Designing a minibinder against a GNAT family acetyltransferase

How can a small helical protein hold a surface that is partly greasy and partly acidic? That is the problem posed by this site on a GNAT family acetyltransferase from Methylomusa anaerophila, where a helix, a strand and several loops mix nonpolar side chains with aspartates and backbone groups. Covering the nonpolar parts releases water, but polar groups give up their water only at a cost. Everything said here about structure and binding comes from computed predictions, not measurements.

The target sequence is: MSTLPDCQYKNITINPGNEETACFIRRQLLEYNAGHVPPDGPFVTDPVQLALKDDDGNIVGGITATINYFRARCYIDMLWTDAKLRGQGFGTKLLQTMEQMAVAADCKIILVDTFSFQAPHFYAKRGYELYGKLDDFPGVGHSQYFYKKDLR

The starting binder is: MSERDKEVLRRKMKIYEKVKKVKNPYRRIVIERIVKKLDQVIEFRKQHPDINTDAVIDFLLDLLESLLERDEQ

Folding the sequences together gives this model.
Amino acid sequence: MSTLPDCQYKNITINPGNEETACFIRRQLLEYNAGHVPPDGPFVTDPVQLALKDDDGNIVGGITATINYFRARCYIDMLWTDAKLRGQGFGTKLLQTMEQMAVAADCKIILVDTFSFQAPHFYAKRGYELYGKLDDFPGVGHSQYFYKKDLR
Amino acid sequence: MSERDKEVLRRKMKIYEKVKKVKNPYRRIVIERIVKKLDQVIEFRKQHPDINTDAVIDFLLDLLESLLERDEQ
Repeated sequence: MSTLPDCQYKNITINPGNEETACFIRRQLLEYNAGHVPPDGPFVTDPVQLALKDDDGNIVGGITATINYFRARCYIDMLWTDAKLRGQGFGTKLLQTMEQMAVAADCKIILVDTFSFQAPHFYAKRGYELYGKLDDFPGVGHSQYFYKKDLR
Repeated sequence: MSERDKEVLRRKMKIYEKVKKVKNPYRRIVIERIVKKLDQVIEFRKQHPDINTDAVIDFLLDLLESLLERDEQ
């Protein structure tokens, strides 16, 4: 393995890292970033799950998201309802409830992505703005859409 | 019990008293979720005293105090 040319002070090489490497780099980057834009809060995240349950306690739908208090952001991960519940407003109710959680957590913004073969217009119809698109992903003839909603 | 552990307990007890007074149900749920995280990290600290949890506990206490101050307004 070749090293960088000799320098006055020390040789610099690229090596495998570990969790200590990641922690150190994270501290350096967070400190640098804070000098430009103060964080909105402490470095805390909260993965949140909300479930629809029937009378027997079976899960028939749900929404998952991560609330990032450091940058005051909510990232919706998954939204699903059982086929028998579709078209009855349950997806909208799950989304609206997560939005209320995000507002209660002082989030500035909600982010979400969806594929063209899912419900690509669902978020747009509910006040989300398209801000990005990947063509031919995850496969040819399909797209991934990236939506945002400003909560400010 | 260390002086740090005593201070953490004092802050946690004040937070518990304030949470009881939070009226907005979504705000209370958000705060209670963070309280649960704090309790989990404190329990982890008891089981693994050789692992430094000071920063995580401080972050959670700072967040809870901030959320409770904003709720009072």

The binder presents its second and third helices to the site. Each design carries one new mutation and is compared with the reference, the best design so far.

Is binding to the target preserved, improved, or reduced when binder Phe59 goes to Ser? Greatly improved, the prediction says. In the third helix, Phe59 lies against the target's Pro42 and Phe43, whereas serine only grazes Pro42 and Val44. Lost contact does not by itself explain a gain, though the ring may crowd this loop. Ser59 is carried forward in a new reference.

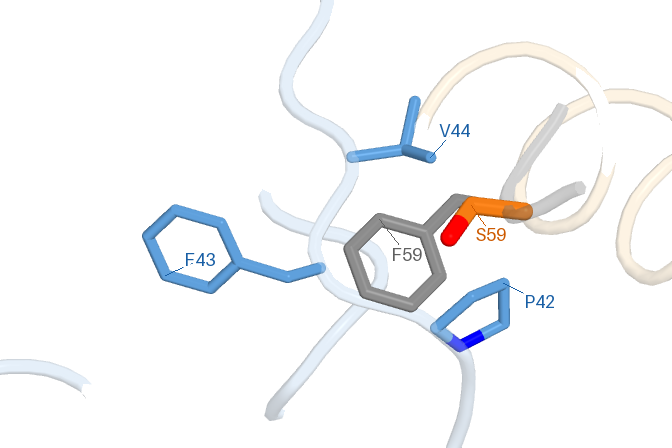
Phe59 to Ser beside target Pro42, Phe43 and Val44, with the old side chain gray, the new one orange and target residues blue. Throughout, dashed lines are the polar contacts of just the one model drawn; a bond that most other predictions lack is treated as absent in the text.

What happens to binding when the binder carries Arg70 to Lys? It is predicted to stay level. Near the end of the third helix, either residue forms a salt bridge with the target's Asp106, so positive charge seems to matter more than the group that bears it. The reference keeps arginine.

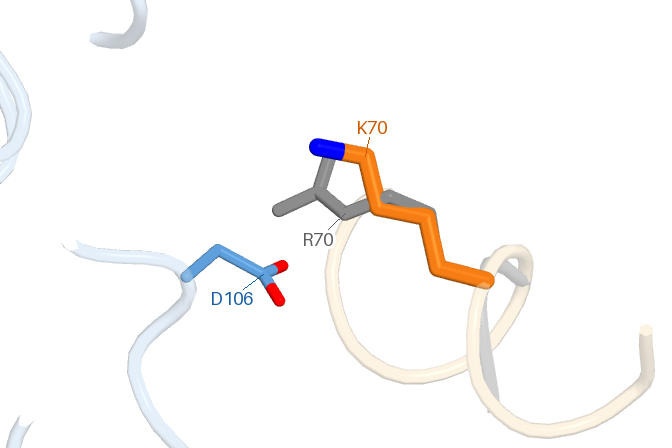
Arg70 to Lys beside target Asp106.

Is Ala55 to Glu in the binder tolerated without loss of affinity? Yes, with predicted affinity about unchanged. Neither side chain at this third-helix position makes lasting contact with the target, so the new charge presumably stays in water. Alanine remains.

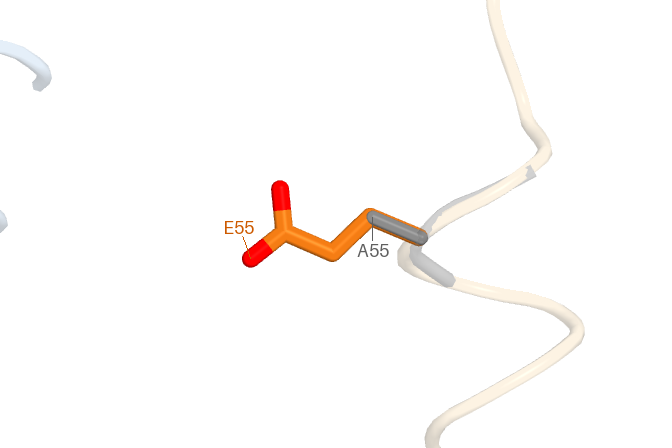
Ala55 to Glu, with no target residue near enough to draw.

Is binding preserved, improved, or reduced following Arg33 to Lys in the binder's second helix? Sharply reduced in the model. Arginine forms a salt bridge with target Asp46, hydrogen bonds to the backbone of Pro47 and rests against Val48. Lysine still touches Asp46 and Val48 but makes neither polar link. Charge alone appears insufficient: arginine's broad guanidinium group can serve several partners at once. Arg33 stays.

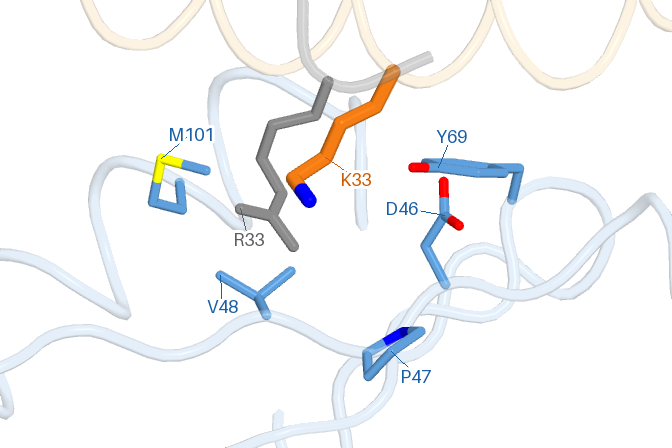
Arg33 to Lys among target Asp46, Pro47, Val48, Tyr69 and Met101.

What happens when the binder carries Leu60 to Tyr? Predicted binding holds roughly steady. Both side chains reach from the third helix to the target's Val44, which suggests room for a ring but no reward for it. Leucine is retained.

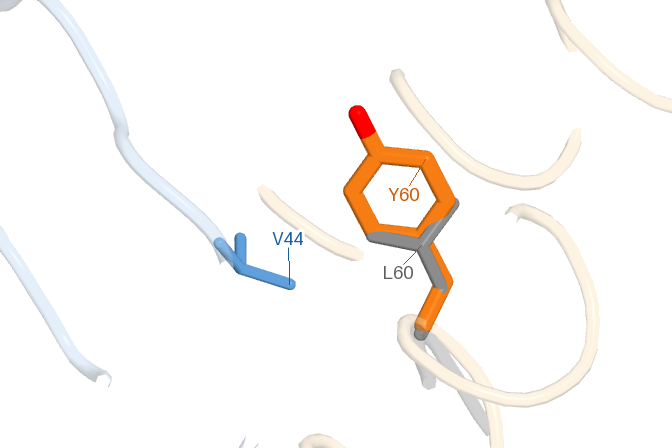
Leu60 to Tyr beside target Val44.

Is binder Arg33 to Glu tolerated? No, much of the predicted affinity is lost. The links to target Asp46, Pro47 and Val48 disappear, and a negative charge now sits close to Asp46. Repulsion probably adds to the damage, although lysine shows that a large loss can occur without it. The mutation is dropped.

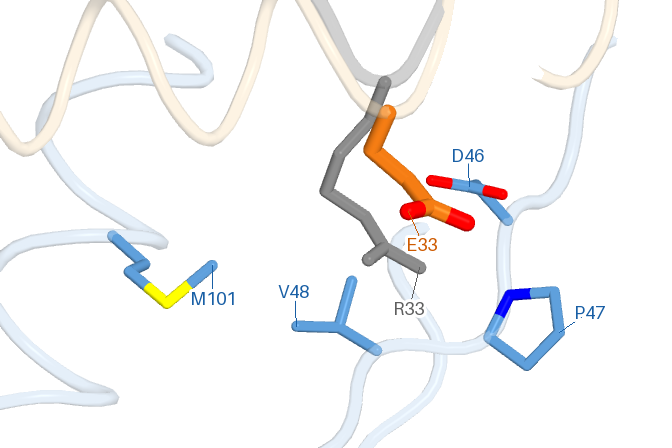
Arg33 to Glu near target Asp46, Pro47, Val48 and Met101.

Does Leu63 to Trp in the binder's third helix preserve, improve, or reduce binding? The prediction is that it reduces it. Leucine nestles among the target's Pro42, Val44 and Tyr69. Tryptophan keeps Pro42 and Tyr69 but misses Val44, and binder Arg33 slips off target Val48. The rigid indole probably fits this nonpolar patch less well, and leucine stays.

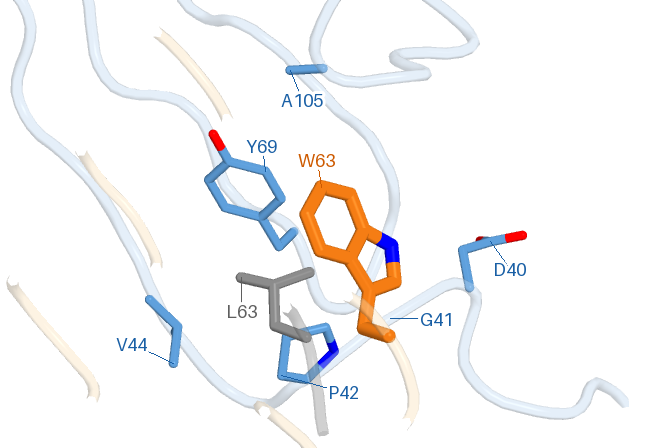
Leu63 to Trp with target Pro42, Val44, Tyr69 and their neighbors.

What becomes of binding when the binder carries Arg27 to His? It is expected to deteriorate. From the second helix, arginine hydrogen bonds to the backbone of target Ala104 and pairs with Asp106. Histidine, shorter and mostly neutral, merely leans on Ala104, so it likely lacks both the reach and the charge. The reference is unchanged.

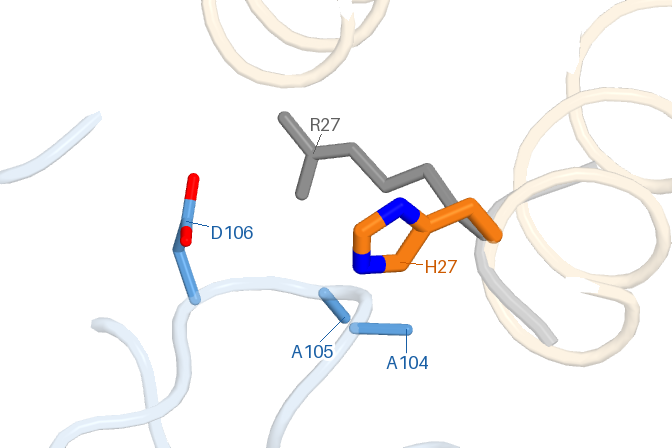
Arg27 to His beside target Ala104, Ala105 and Asp106.

Can the binder take Leu67 to Asn without losing affinity? No, the computed loss is large. This third-helix leucine only brushes target Tyr69 and Asp106, while asparagine hydrogen bonds to Asp106 and the Ala104 backbone. But those are the partners of binder Arg27, which loses both. The new bonds seem to displace more valuable ones, so leucine is kept.

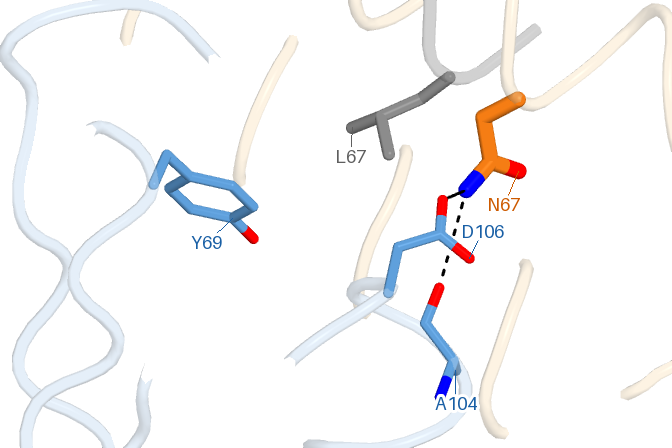
Leu67 to Asn among target Tyr69, Ala104 and Asp106.

Is binding preserved, improved, or reduced following Leu63 to Ala in the binder? Heavily reduced, by prediction. Alanine gives up the target's Pro42, Val44 and Tyr69 for a faint touch on its Phe70, and binder Leu60 also leaves Val44. Taken with tryptophan, this suggests that the patch needs filling by a side chain of suitable size and shape. Leu63 remains.

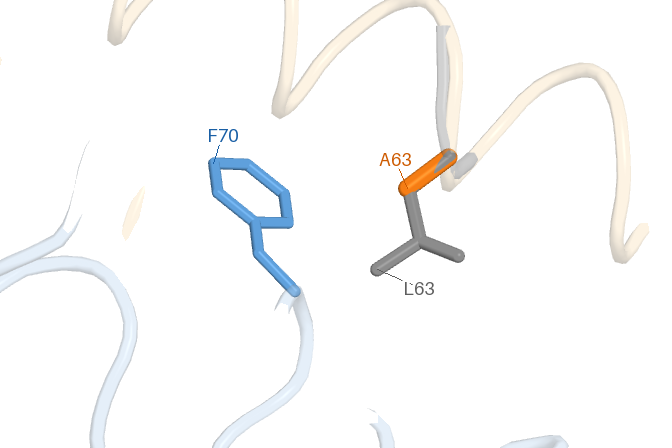
Leu63 to Ala with target Phe70, the old binder overlaid on the new pose.

What happens to binding when the binder carries Ser66 to Met? It is predicted to improve. Serine in this turn of the third helix has no lasting hold on the target. Methionine lies across the target's Gly41 and Pro42, and binder Asp62 now meets Pro42 too. A long, flexible, nonpolar side chain plausibly covers loop surface that serine leaves bare. This design, with Ser59 and Met66, becomes the reference.

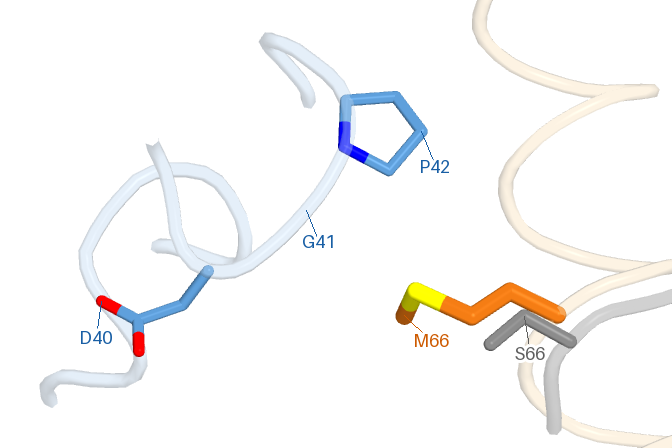
Ser66 to Met beside target Asp40, Gly41 and Pro42.

Is Lys37 to Ile in the binder's second helix tolerated? No, modelled affinity falls steeply. Lysine lies along target Asp46 and forms a salt bridge with it. Isoleucine touches Val44 and Asp46, and several other contacts rearrange. Covering a carboxylate while removing a countercharge is probably costly, even with Arg33 nearby. Lysine stays.

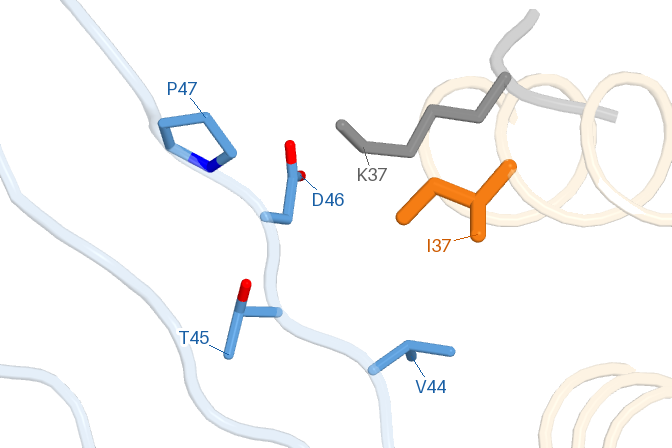
Lys37 to Ile along target Val44, Thr45, Asp46 and Pro47.

Is binding preserved, improved, or reduced when binder Tyr26 goes to Phe? Preserved, according to the model. Either ring extends from the second helix over the target's Thr97, Gln100 and Met101, and only tyrosine's hydrogen bond to Gln100 is lost. The ring appears to do the work, with the hydroxyl adding little. The reference keeps tyrosine.

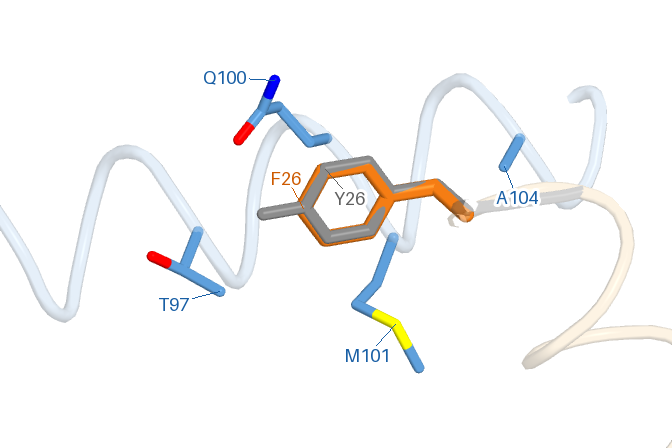
Tyr26 to Phe against target Thr97, Gln100, Met101 and Ala104.

What follows when the binder carries Asp62 to Thr? Binding is predicted to weaken. Aspartate, in the third helix, touches target Pro42, while threonine makes no persistent contact. The binder also settles differently, and its Lys37 trades the salt bridge with target Asp46 for contacts with Pro42 and Phe43. That rearrangement may account for the loss, though the contacts do not show why it occurs. Asp62 is kept.

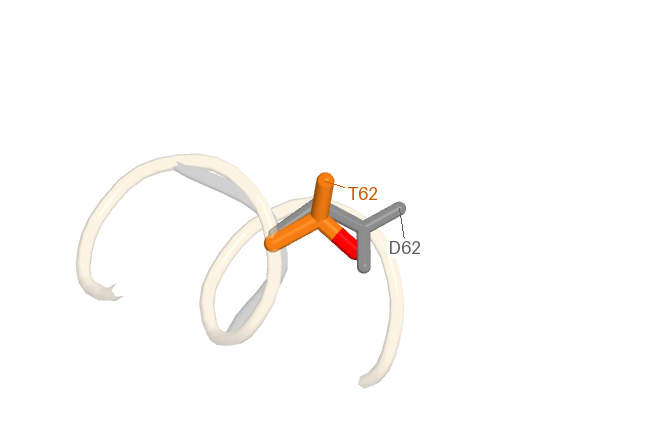
Asp62 to Thr, the old binder overlaid on the new pose, with no target residue near enough to draw.

Is binder Ile34 to Leu tolerated without loss of affinity? Yes, the predicted affinity hardly moves. This second-helix isoleucine touches target Asp46 and Tyr69, and leucine keeps only Tyr69. Binder Asp62 and Leu67 also let go of target Pro42 and Tyr69, respectively, so these contacts seem individually dispensable. Isoleucine remains.

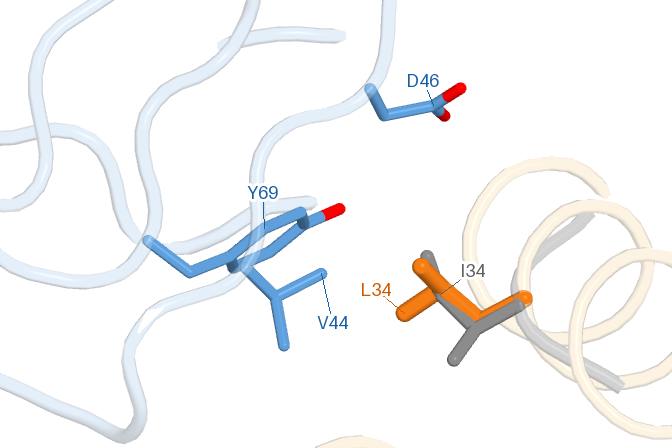
Ile34 to Leu among target Val44, Asp46 and Tyr69.

Is binding preserved, improved, or reduced following Arg70 to Met in the binder? Reduced, in the calculation. In the current reference, arginine pairs with target Asp106 and hydrogen bonds to the Asp40 backbone. Methionine only rests against Asp106, the binder moves, and its Arg27 loses its own salt bridge to that aspartate. Since lysine is tolerated here in the earlier reference, the missing charge is the likely cause. Arg70 stays.

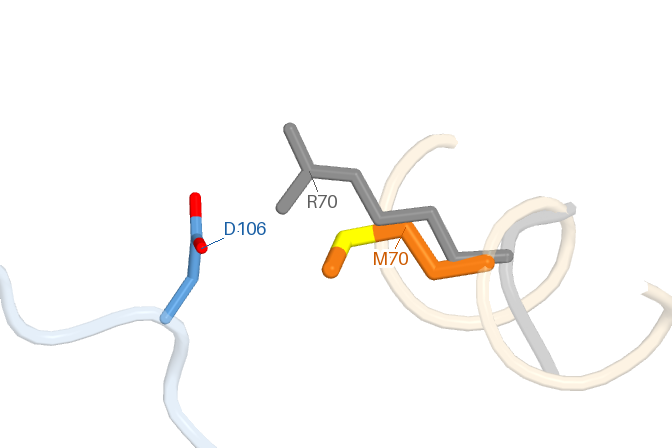
Arg70 to Met beside target Asp106, the old binder overlaid on the new pose.

What happens when the binder carries Gln47 to Lys? Binding is expected to stay about level. This second-helix position does not engage the target with either residue, so the added charge apparently finds no partner there. Glutamine is retained.

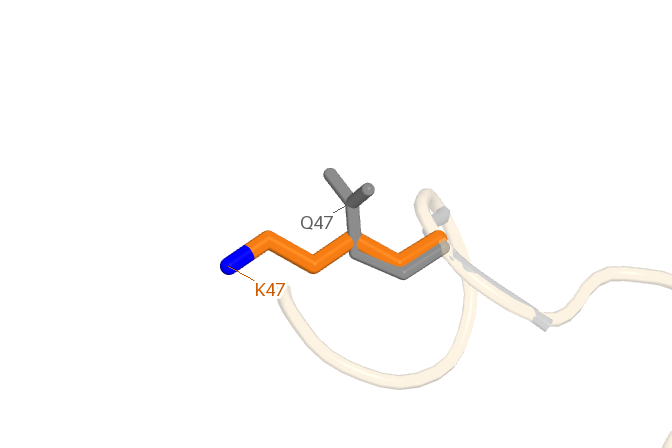
Gln47 to Lys, with no target residue near enough to draw.

Is binder Arg33 to Pro tolerated? No, predicted affinity drops severely. Proline scarcely reaches target Asp46 and replaces none of arginine's polar links. Binder Arg27 also loses its bonds to target Ala104 and Asp106. Proline may distort the helix, but the feature shared by every substitution here is the loss of the guanidinium group. The reference stands.

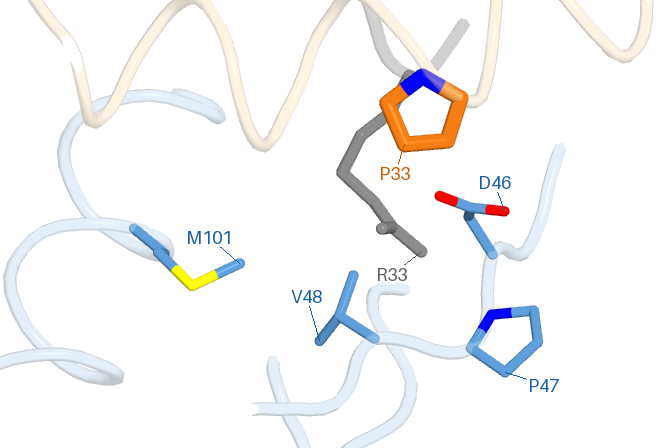
Arg33 to Pro near target Asp46, Pro47, Val48 and Met101.

Does binder Arg27 to Tyr leave binding preserved, improved, or reduced? Reduced, the model indicates. Like histidine, tyrosine lies against target Ala104 without the backbone hydrogen bond or the salt bridge to Asp106. The binder also repositions, and its Lys37 no longer pairs with target Asp46. A ring seems a poor substitute for a long, charged hydrogen-bond donor, and arginine is kept.

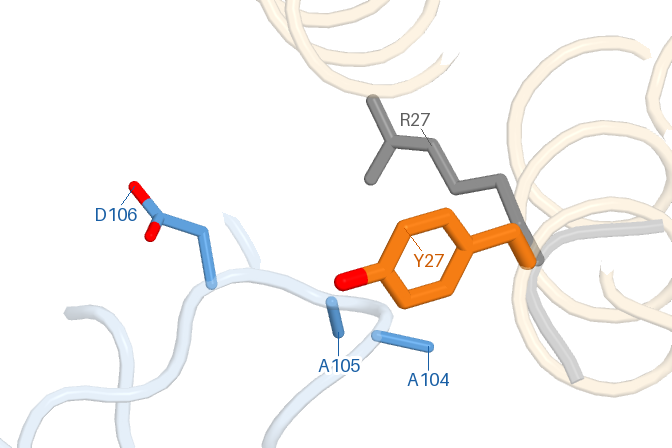
Arg27 to Tyr beside target Ala104, Ala105 and Asp106.

The best design overall combines Phe59 to Ser with Ser66 to Met. It is predicted to bind far better than the starting binder, with a confidently modelled interface.

Its sequence is: MSERDKEVLRRKMKIYEKVKKVKNPYRRIVIERIVKKLDQVIEFRKQHPDINTDAVIDSLLDLLEMLLERDEQ

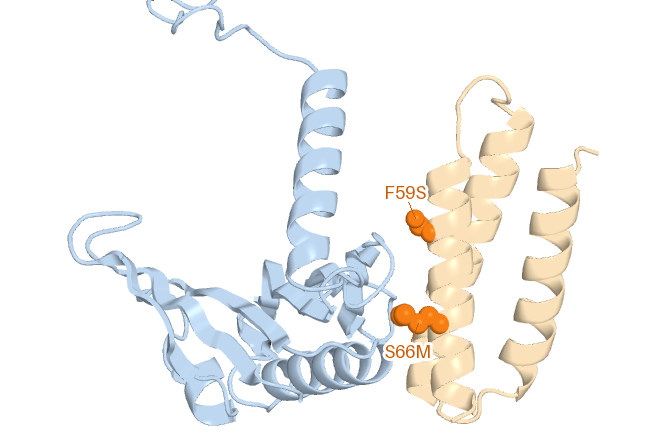
The final complex, with the target pale blue, the binder pale orange and the side chains that differ from the start as orange spheres.

So what does this target want? The predictions favor positive partners for its aspartates: binder Arg33 and Lys37 at target Asp46, and binder Arg27 with arginine or lysine at position 70 at target Asp106. At position 33, even lysine falls far short.

They also favor nonpolar side chains that fit. Binder Leu63 fills the patch formed by target Pro42, Val44 and Tyr69, and binder Met66 covers target Gly41 and Pro42. Against the target's helix, binder position 26 takes tyrosine or phenylalanine, alongside the untested Ile29 and Val30. The binder does better with a small serine at 59 than with phenylalanine, and with aspartate at 62 than with threonine, while positions 34, 47, 55 and 60 accept the alternatives tried.

The predictions argue against removing or reversing the binder's charges facing the aspartates, against much larger or smaller side chains at 63, and against a polar residue at 67 that competes for the partners of binder Arg27.